The target is a response regulator from Gammaproteobacteria.

Target sequence: MKKILIIEDDDFKAQSLRDVFSTQSHDYHVTHVGALSEAISEINENEYFLILVDMAIPSHPSKVGGGSPISLLTGGIDILLELQYLGRSDPCIVVTQYPDIEISQGFYGLDEAPAVLNSELGCSVLACIKYDDENNEWEKQLSEILIKL

Starting binder sequence: MKKRKKITPKQLKSIRERFDRLKFYYDFFESGGGPGDDDDKALKEYYKRKIDYFKKLIEEFEEEQ

Predicted starting complex, target first:
Amino acid sequence: MKKILIIEDDDFKAQSLRDVFSTQSHDYHVTHVGALSEAISEINENEYFLILVDMAIPSHPSKVGGGSPISLLTGGIDILLELQYLGRSDPCIVVTQYPDIEISQGFYGLDEAPAVLNSELGCSVLACIKYDDENNEWEKQLSEILIKL
Amino acid sequence: MKKRKKITPKQLKSIRERFDRLKFYYDFFESGGGPGDDDDKALKEYYKRKIDYFKKLIEEFEEEQ
């Protein structure tokens, strides 16, 4: 059984990502969380075959009677840094709706972002993929990476 | 023995920027401005640990200069 972690607060995007694994192999077990607090808990308790990370995520889940979550525009980087802190080598793919990623006050295209994350922060990702509701190019890119794992 | 992370000069600038972001969020939660519930404690502990870790990395870089 190959464990997959999806970190994404948009339910439609999360379902689209989950669907990639539901028909590929019966070996996948998908866990989905929508906030930084939940992701940190999952990473500290489990190792994953693959982790899908969105950059913009809330600090914690919304609760009735609780304080409002803070939107963390680069919360995905905090996840990558946590894996680095733990000495982990779980494969990671960034899946974002934007054409670039902010890293250390610079903006980098998705093709160059993996190298910049490594050189500037010591984080390792396999790729950064642009998600788009209107086409399936991201799905093809993700599937191609899965074949090589 | 824990493996100590060695950072480069290029990485130092980026680590200082992350440190500043995490410190801002931590101070905001500590002042009661954030979520304000029991989940606050878990996030505060996480941010405090990361802040301390980055501070150590910066200090170790400065010692090696």
């Amino acid at each position: 059984m190959k464990k997959i972690l999806i970190i994404e607060d948009d339910d439609f995007k999360a379902q689209s990502l989950r669907d990639v694994f539901s028909t590929q192999s019966h070996d996948y077990h998908v866990t989905h969380v929508g906030a930084l607090s939940e992701a940190i808990s999952e990473i500290n308790e489990n190792e994953y075959f693959l982790i899908l990370v969105d950059m913009a995520i809330p600090s914690h889940p919304s609760k009735v009677g609780g304080g409002s979550p803070i939107s963390l525009l680069t919360g995905g980087i905090d996840i990558l840094l946590e894996l680095q802190y733990l000495g982990r080598s779980d494969p990671c793919i960034v899946v974002t709706q934007y054409p670039d990623i902010e890293i250390s006050q610079g903006f980098y295209g998705l093709d160059e972002a993996p190298a910049v994350l490594n050189s500037e922060l010591g984080c390792s990702v396999l790729a950064c993929i642009k998600y788009d509701d209107e086409n399936n190019e991201w799905e093809k890119q993700l599937s191609e990476i899965l074949i090589k794992l | 023995m824990k493996k100590r992370k060695k950072i480069t000069p290029k990485q130092l600038k980026s680590i200082r920027e992350r440190f500043d972001r995490l410190k801002f969020y931590y101070d905001f939660f500590e002042s009661g401005g954030g979520p304000g519930d029991d989940d606050d404690k878990a996030l505060k502990e996480y941010y405090k640990r990361k802040i301390d870790y980055f501070k150590k990395l910066i200090e170790e870089f400065e010692e090696e200069q």

All structures and binding outcomes here are computed predictions, not measurements.

## Variant 1: K10R

Binder Lys10, in the first helix, rests against target Glu120. Would K10R disrupt binding?

No, it is predicted to enhance binding. Arg10 forms a salt bridge with target Glu120 and a hydrogen bond with target Ser119, although binder Gln11 loses its bond to the Ser119 backbone. Arginine's broad guanidinium group probably helps by reaching both partners. This variant becomes the template, the best design so far, on which further substitutions are made.

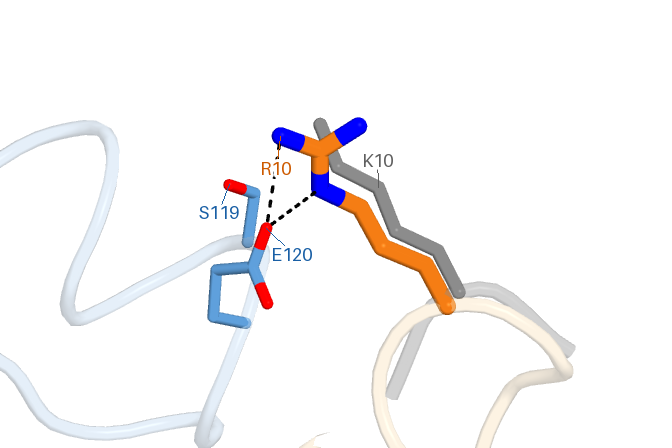
K10R beside target Ser119 and Glu120, with the old side chain gray, the new one orange and target residues blue. Throughout, dashed lines are the polar contacts of just the one model drawn; a bond that most other predictions lack is treated as absent in the text.

## Variant 2: K50H

In the second helix, binder Lys50 pairs with target Glu82 and hydrogen-bonds to the backbone of target Leu81. How would you rate K50H?

Beneficial, most likely, according to the prediction. His50 hydrogen-bonds to Glu82 and lies against target Leu81 and Tyr85. A polar ring may suit this partly charged, partly hydrophobic patch better than a flexible lysine. K50H joins the template.

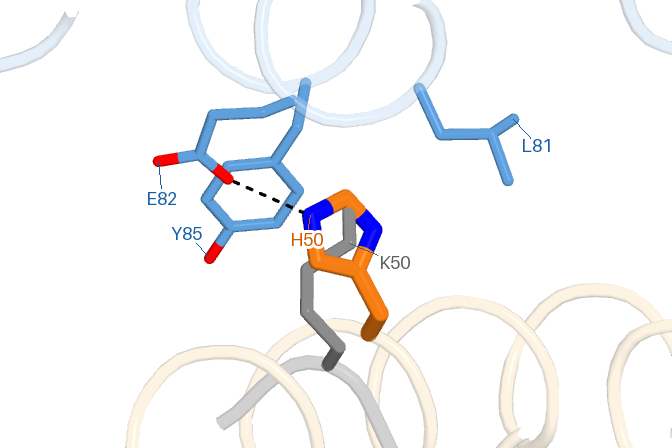
K50H with target Leu81, Glu82 and Tyr85.

## Variant 3: R21K+D39W+Y53I

Binder Arg21 pairs with target Glu102, binder Asp39 hydrogen-bonds to target Ser37 and touches His60, and binder Tyr53 meets target Tyr85. How does R21K+D39W+Y53I fare compared with the template?

It is predicted to fare far worse. The binder shifts position: Lys21 has no stable partner, Ile53 only grazes the target, and Trp39 sits against target Ser68 and Ile70. The bulky tryptophan may fit poorly in aspartate's polar site, but the three effects cannot be separated. The template stays.

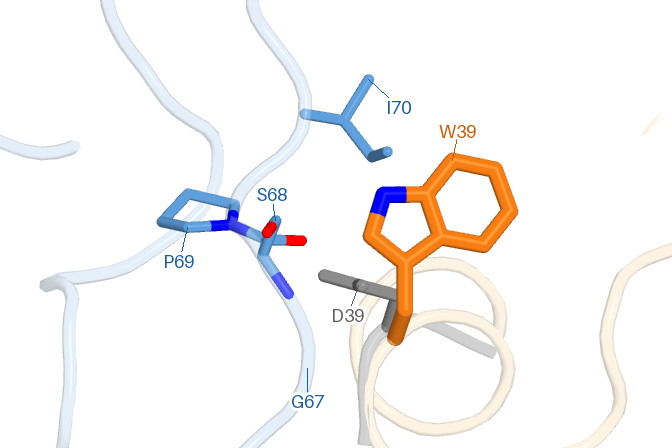
D39W near target Ser68 and Ile70, with the old binder overlaid on the new pose.

## Variant 4: R18H

Binder Arg18, in the first helix, reaches four target residues, hydrogen-bonding to Thr74, pairing with Asp78 and lying along Ile77 and Leu81. Is the binder improved by R18H?

It appears not; predicted binding worsens. His18 keeps only the Leu81 contact, probably because it is too short and too weakly charged to replace arginine's polar bonds. The substitution is dropped.

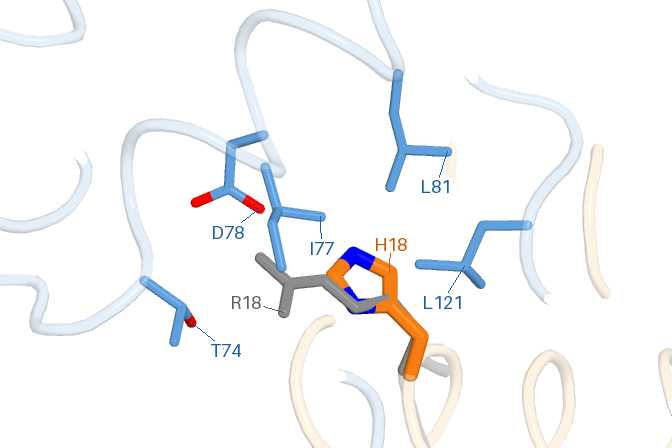
R18H among target Thr74, Ile77, Asp78 and Leu81.

## Variant 5: F29Y+L43S+Y46I

Binder Phe29 touches target Ile70, and binder Leu43 nestles among target Leu36, Ser37, Ser59 and His60. Binder Tyr46 contacts target Ile40, Asp78 and Glu82, bonding to the Asp78 backbone. Is F29Y+L43S+Y46I worth pursuing?

No, it is predicted to bind far worse, and the template stands. No reliable bound arrangement emerges, so the new contacts are unknown. Shrinking two well-seated side chains plausibly removes much of the hydrophobic core of the interface, though no one substitution can be blamed.

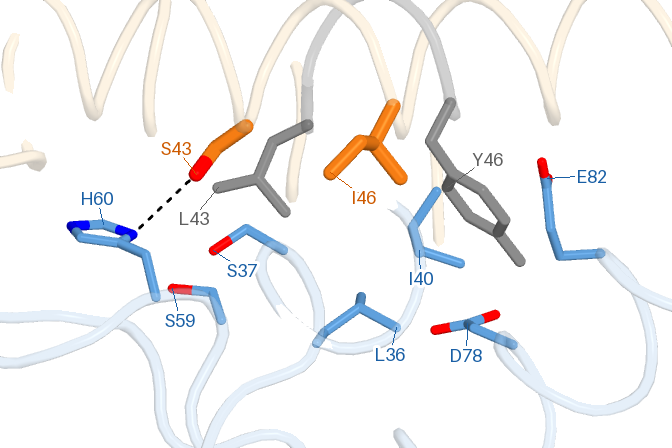
Y46I and L43S with target Leu36, Ile40, His60 and Glu82.

## Variant 6: K2I+S14A+E17I+R18E

Binder Lys2 has no stable target contact. Binder Ser14 hydrogen-bonds to target Ser104 and Glu120, binder Glu17 touches target Ser104 and Gln105, and binder Arg18 bonds to target Thr74 and Asp78. Would K2I+S14A+E17I+R18E disrupt binding?

No, modelled binding improves, and all four enter the template. Glu18 hydrogen-bonds to the side chain and backbone of target Ser104 and touches target Leu121, while binder Arg21 switches from target Glu102 to Asp78. Ala14 stays against Glu120, Ile17 keeps its predecessor's contacts, and Ile2 brushes target Gln84. Unlike His18, Glu18 finds a new polar partner, which may explain some of the group's gain.

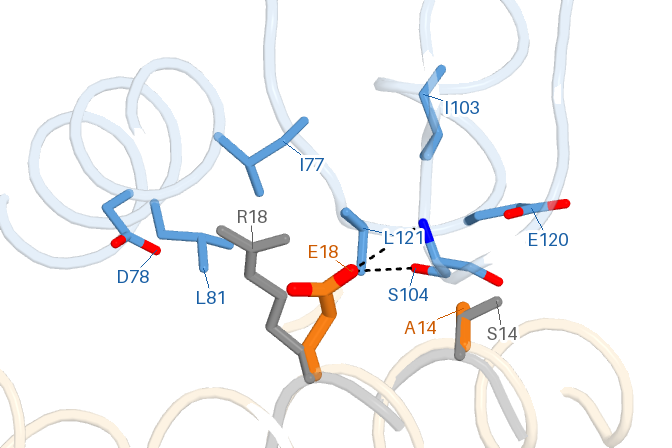
R18E and S14A with target Asp78, Ser104, Glu120 and Leu121.

## Variant 7: Y46F

Binder Tyr46 sets its ring against target Ile40, Asp78 and Glu82, and its hydroxyl bonds to the Asp78 backbone. How does Y46F rate as a modification?

Most likely neutral, as computed. Phe46 loses the hydrogen bond but keeps all three neighbors, suggesting that the ring matters more than the hydroxyl. The template is unchanged.

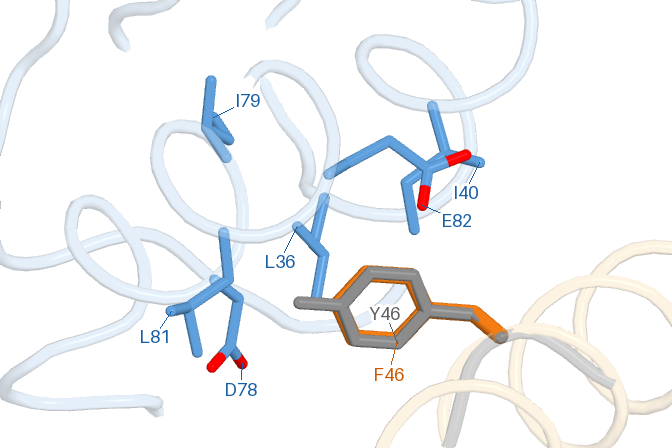
Y46F among target Ile40, Asp78 and Glu82.

## Variant 8: R10K+I17A+F29L+S31E

Binder Arg10 pairs with target Glu120, binder Ile17 touches target Ser104 and Gln105, and binder Phe29 meets target His60 and Ile70. Binder Ser31 has no lasting partner. How does R10K+I17A+F29L+S31E compare with the template?

It is predicted to fare about equally and is not adopted. Lys10 only skims Glu120, but Ala17 retains both neighbors, Leu29 still reaches Ile70, and Glu31 stays free. Positions 17 and 29 seem to tolerate smaller nonpolar side chains, although opposing effects could be cancelling.

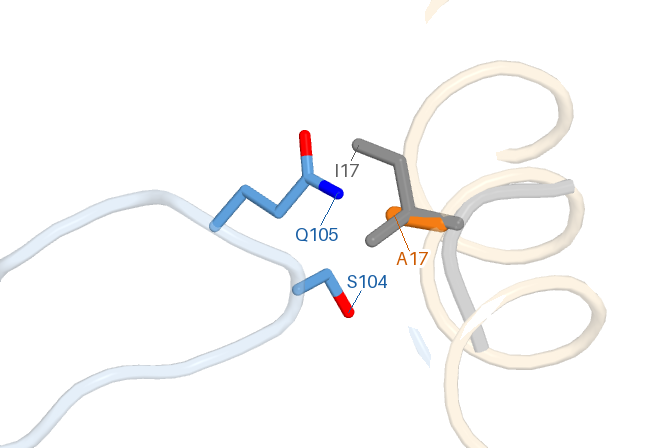
I17A beside target Ser104 and Gln105.

## Variant 9: R49F

Binder Arg49, in the second helix, forms a salt bridge with target Glu82 and leans on target Tyr85. Does R49F improve the binder?

Apparently not; computed binding weakens. Phe49 cannot pair with Glu82 and scarcely reaches Tyr85, so a charge interaction seems to be lost with little in return. The template keeps Arg49.

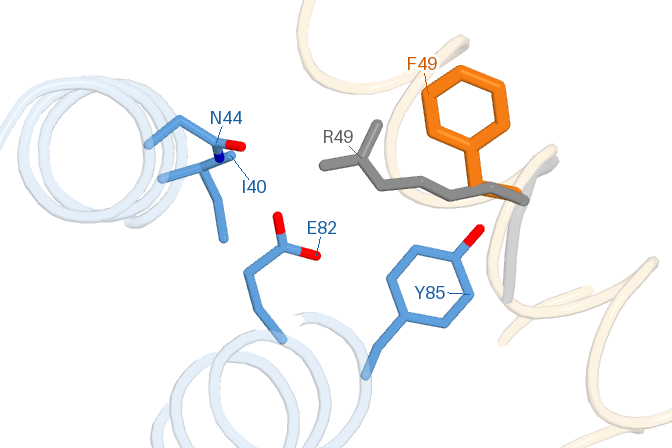
R49F with target Glu82 and Tyr85.

## Variant 10: F28V+D40A+H50E

Binder Phe28 touches target Ile70, binder Asp40 hydrogen-bonds to target His60, and binder His50 engages target Leu81, Glu82 and Tyr85. Is F28V+D40A+H50E worth pursuing?

No, predicted binding is much worse, and the variant is discarded. Val28 hardly reaches Ile70, and Ala40 loses His60. Glu50 still touches Leu81 but places a negative charge beside Glu82. That repulsion probably adds to the cost of the lost contacts, though its share is unknown.

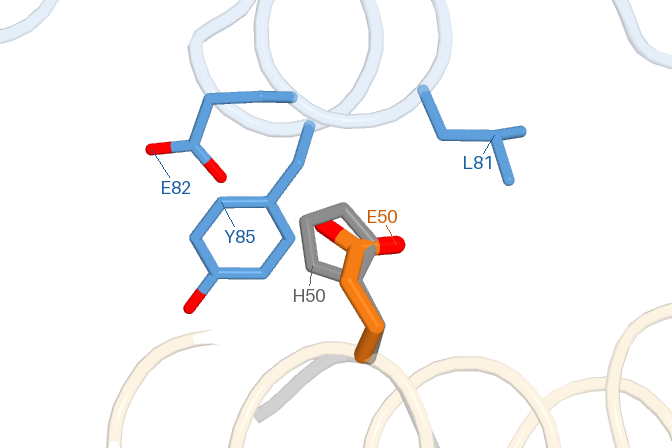
H50E beside target Leu81, Glu82 and Tyr85.

## Variant 11: Q11M+F28H+Y46F

Binder Gln11 bonds to the backbone of target Ser119 and touches target Glu120. Binder Phe28 meets target Ile70, and binder Tyr46 sits against target Ile40, Asp78 and Glu82. Would Q11M+F28H+Y46F disrupt binding?

No, binding is predicted to strengthen, making this the template. Met11, His28 and Phe46 preserve the packing but give up the bonds to Ser119 and Asp78. Elsewhere, the backbone of binder Met1 and Ile2 gains hydrogen bonds to target Gln84. Y46F alone is neutral, and the contacts at the substituted sites do not explain the gain.

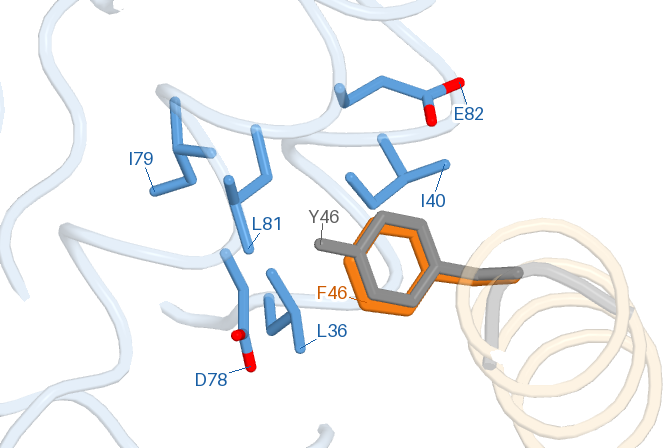
Y46F with target Ile40, Asp78 and Glu82.

## Variant 12: A42T

Binder Ala42, in the second helix, just brushes target Ser41. How would you rate A42T?

Neutral, going by the prediction. Thr42 reaches target Ile40 and several nearby contacts rearrange, apparently without net benefit. The template retains alanine.

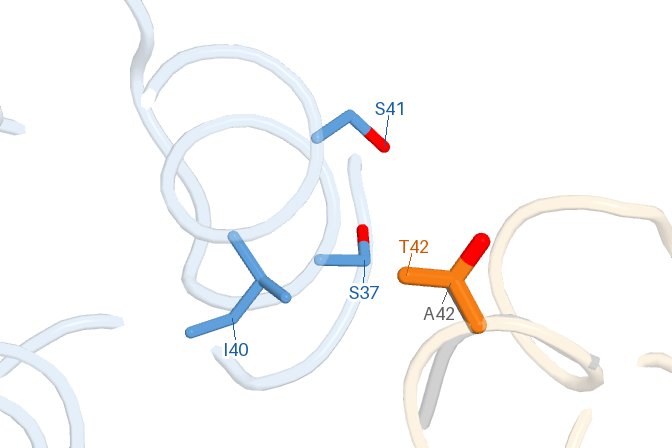
A42T near target Ser37, Ile40 and Ser41.

## Variant 13: M1P+D27E+A42T

Binder Met1 bonds through its backbone to target Gln84 and touches target Tyr85. Binder Asp27 has no stable partner, and binder Ala42 grazes target Ser41. How does M1P+D27E+A42T fare against the template?

About equally in the model, so the template stays. Pro1 loses the Gln84 bonds and only skims Tyr85, Glu27 remains free, and Thr42 again meets target Ile40. The bonds from the binder's first residue therefore look dispensable.

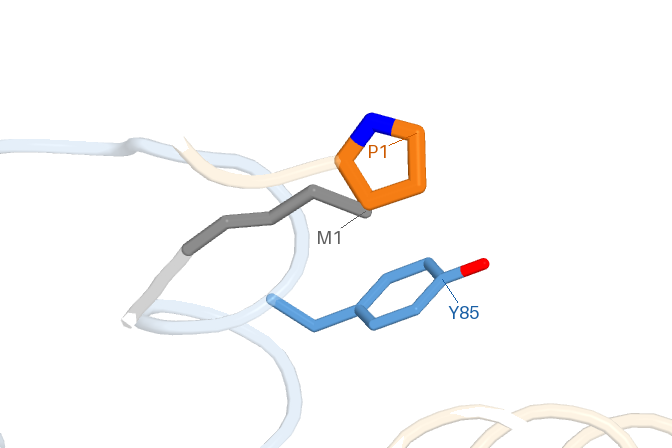
M1P near target Tyr85, with the old binder overlaid on the new pose.

## Variant 14: A14W+E18T+L43F+Y53V

Binder Ala14 touches target Glu120 and Leu121, and binder Glu18 bonds to target Ser104. Binder Leu43 contacts target Leu36, Ser37, Ser59 and His60, while binder Tyr53 meets target Tyr85. Is the binder improved by A14W+E18T+L43F+Y53V?

It appears not; predicted binding falls sharply, and none is kept. Trp14 adds contacts with target Ile103 and Ser104, but Thr18 loses the hydrogen bonds, Phe43 loses His60, and Val53 leaves the target. Lost polar bonds and added bulk may both contribute, despite the tryptophan's wider reach.

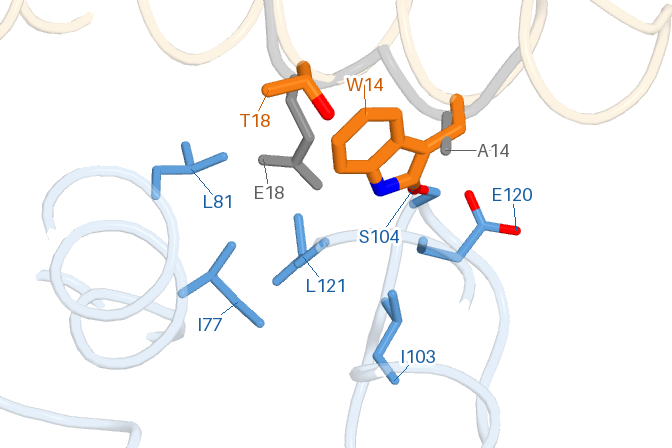
A14W and E18T among target Ile103, Ser104, Glu120 and Leu121.

## Variant 15: Y53A

Binder Tyr53, in the second helix, lies against target Tyr85. Is Y53A worth pursuing?

Not for binding, which is predicted to stay about the same. Ala53 still touches Tyr85, although the binder's first two residues lose some bonds to target Gln84. The ring at 53 seems unnecessary, hinting that its removal alone does not explain the losses in variants 3 and 14. The template keeps Tyr53.

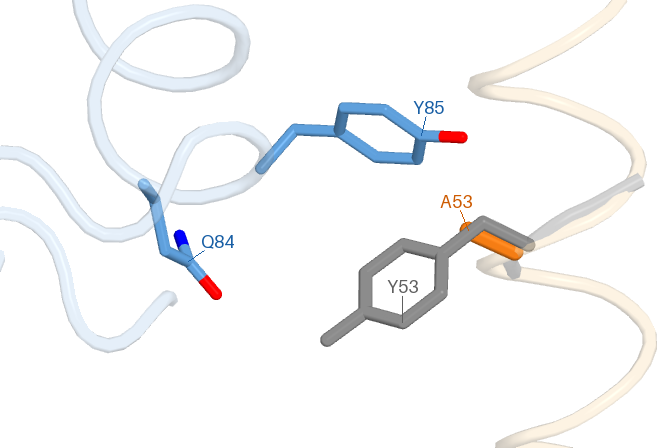
Y53A beside target Gln84 and Tyr85.

## Variant 16: R10L+H28L+F29K+D37H

Binder Arg10 and Asp37 form salt bridges with target Glu120 and Lys63, respectively, while binder His28 and Phe29 both touch target Ile70. Would R10L+H28L+F29K+D37H disrupt binding?

Yes, predicted binding is weaker, and the template stands. Both salt bridges vanish, though Leu10 still touches Glu120 and His37 brushes target Gly67. Leu28 and Lys29 make only glancing contact with Ile70. Lost charge pairing and looser hydrophobic packing are plausible causes, but neither is isolated here.

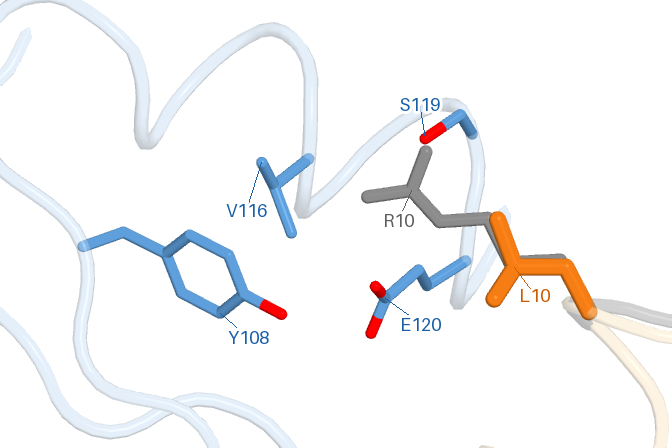
R10L near target Ser119 and Glu120.

## What this target wants

The best design is variant 11, predicted to bind far better than the start, with a confidently modelled interface. It carries K2I+K10R+Q11M+S14A+E17I+R18E+F28H+Y46F+K50H.

Final binder sequence: MIKRKKITPRMLKAIRIEFDRLKFYYDHFESGGGPGDDDDKALKEFYKRHIDYFKKLIEEFEEEQ

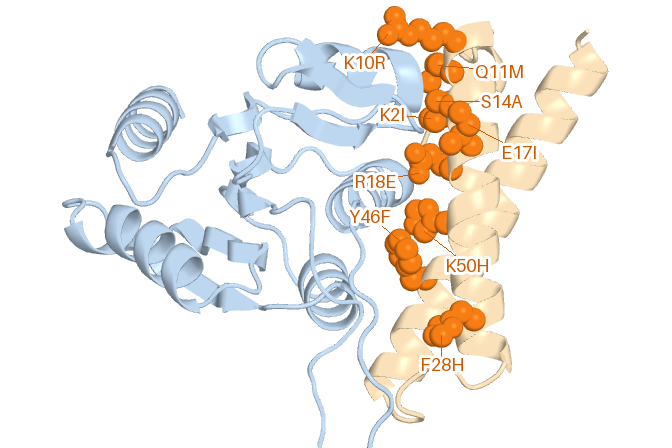
The final complex, with the target pale blue, the binder pale orange and side chains that differ from the start as orange spheres.

The predictions favor positive or hydrogen-bonding side chains opposite the target's acids. Single substitutions give the clearest evidence, supporting binder Arg10 at target Glu120, and binder Arg49 and His50 at target Glu82 and Tyr85. Binder position 18 appears to need polar bonds, either from arginine to target Thr74 and Asp78, or from glutamate to target Ser104 with binder Arg21 covering Asp78.

For packing, the predictions favor an aromatic ring at binder position 46, with the hydroxyl optional. Combined substitutions suggest, less firmly, leucine at 43, a small residue at 14, a ring at 28 and a nonpolar side chain at 29 against target Ile70, and aspartates at 37 and 39 near target Lys63. Binder positions 1, 17, 42 and 53 look more forgiving.

The predictions disfavor histidine at binder position 18 and phenylalanine at 49. On the evidence of combinations, they also argue against an acid at 50, tryptophan at 14 or 39, and shrinking 43 and 46 together.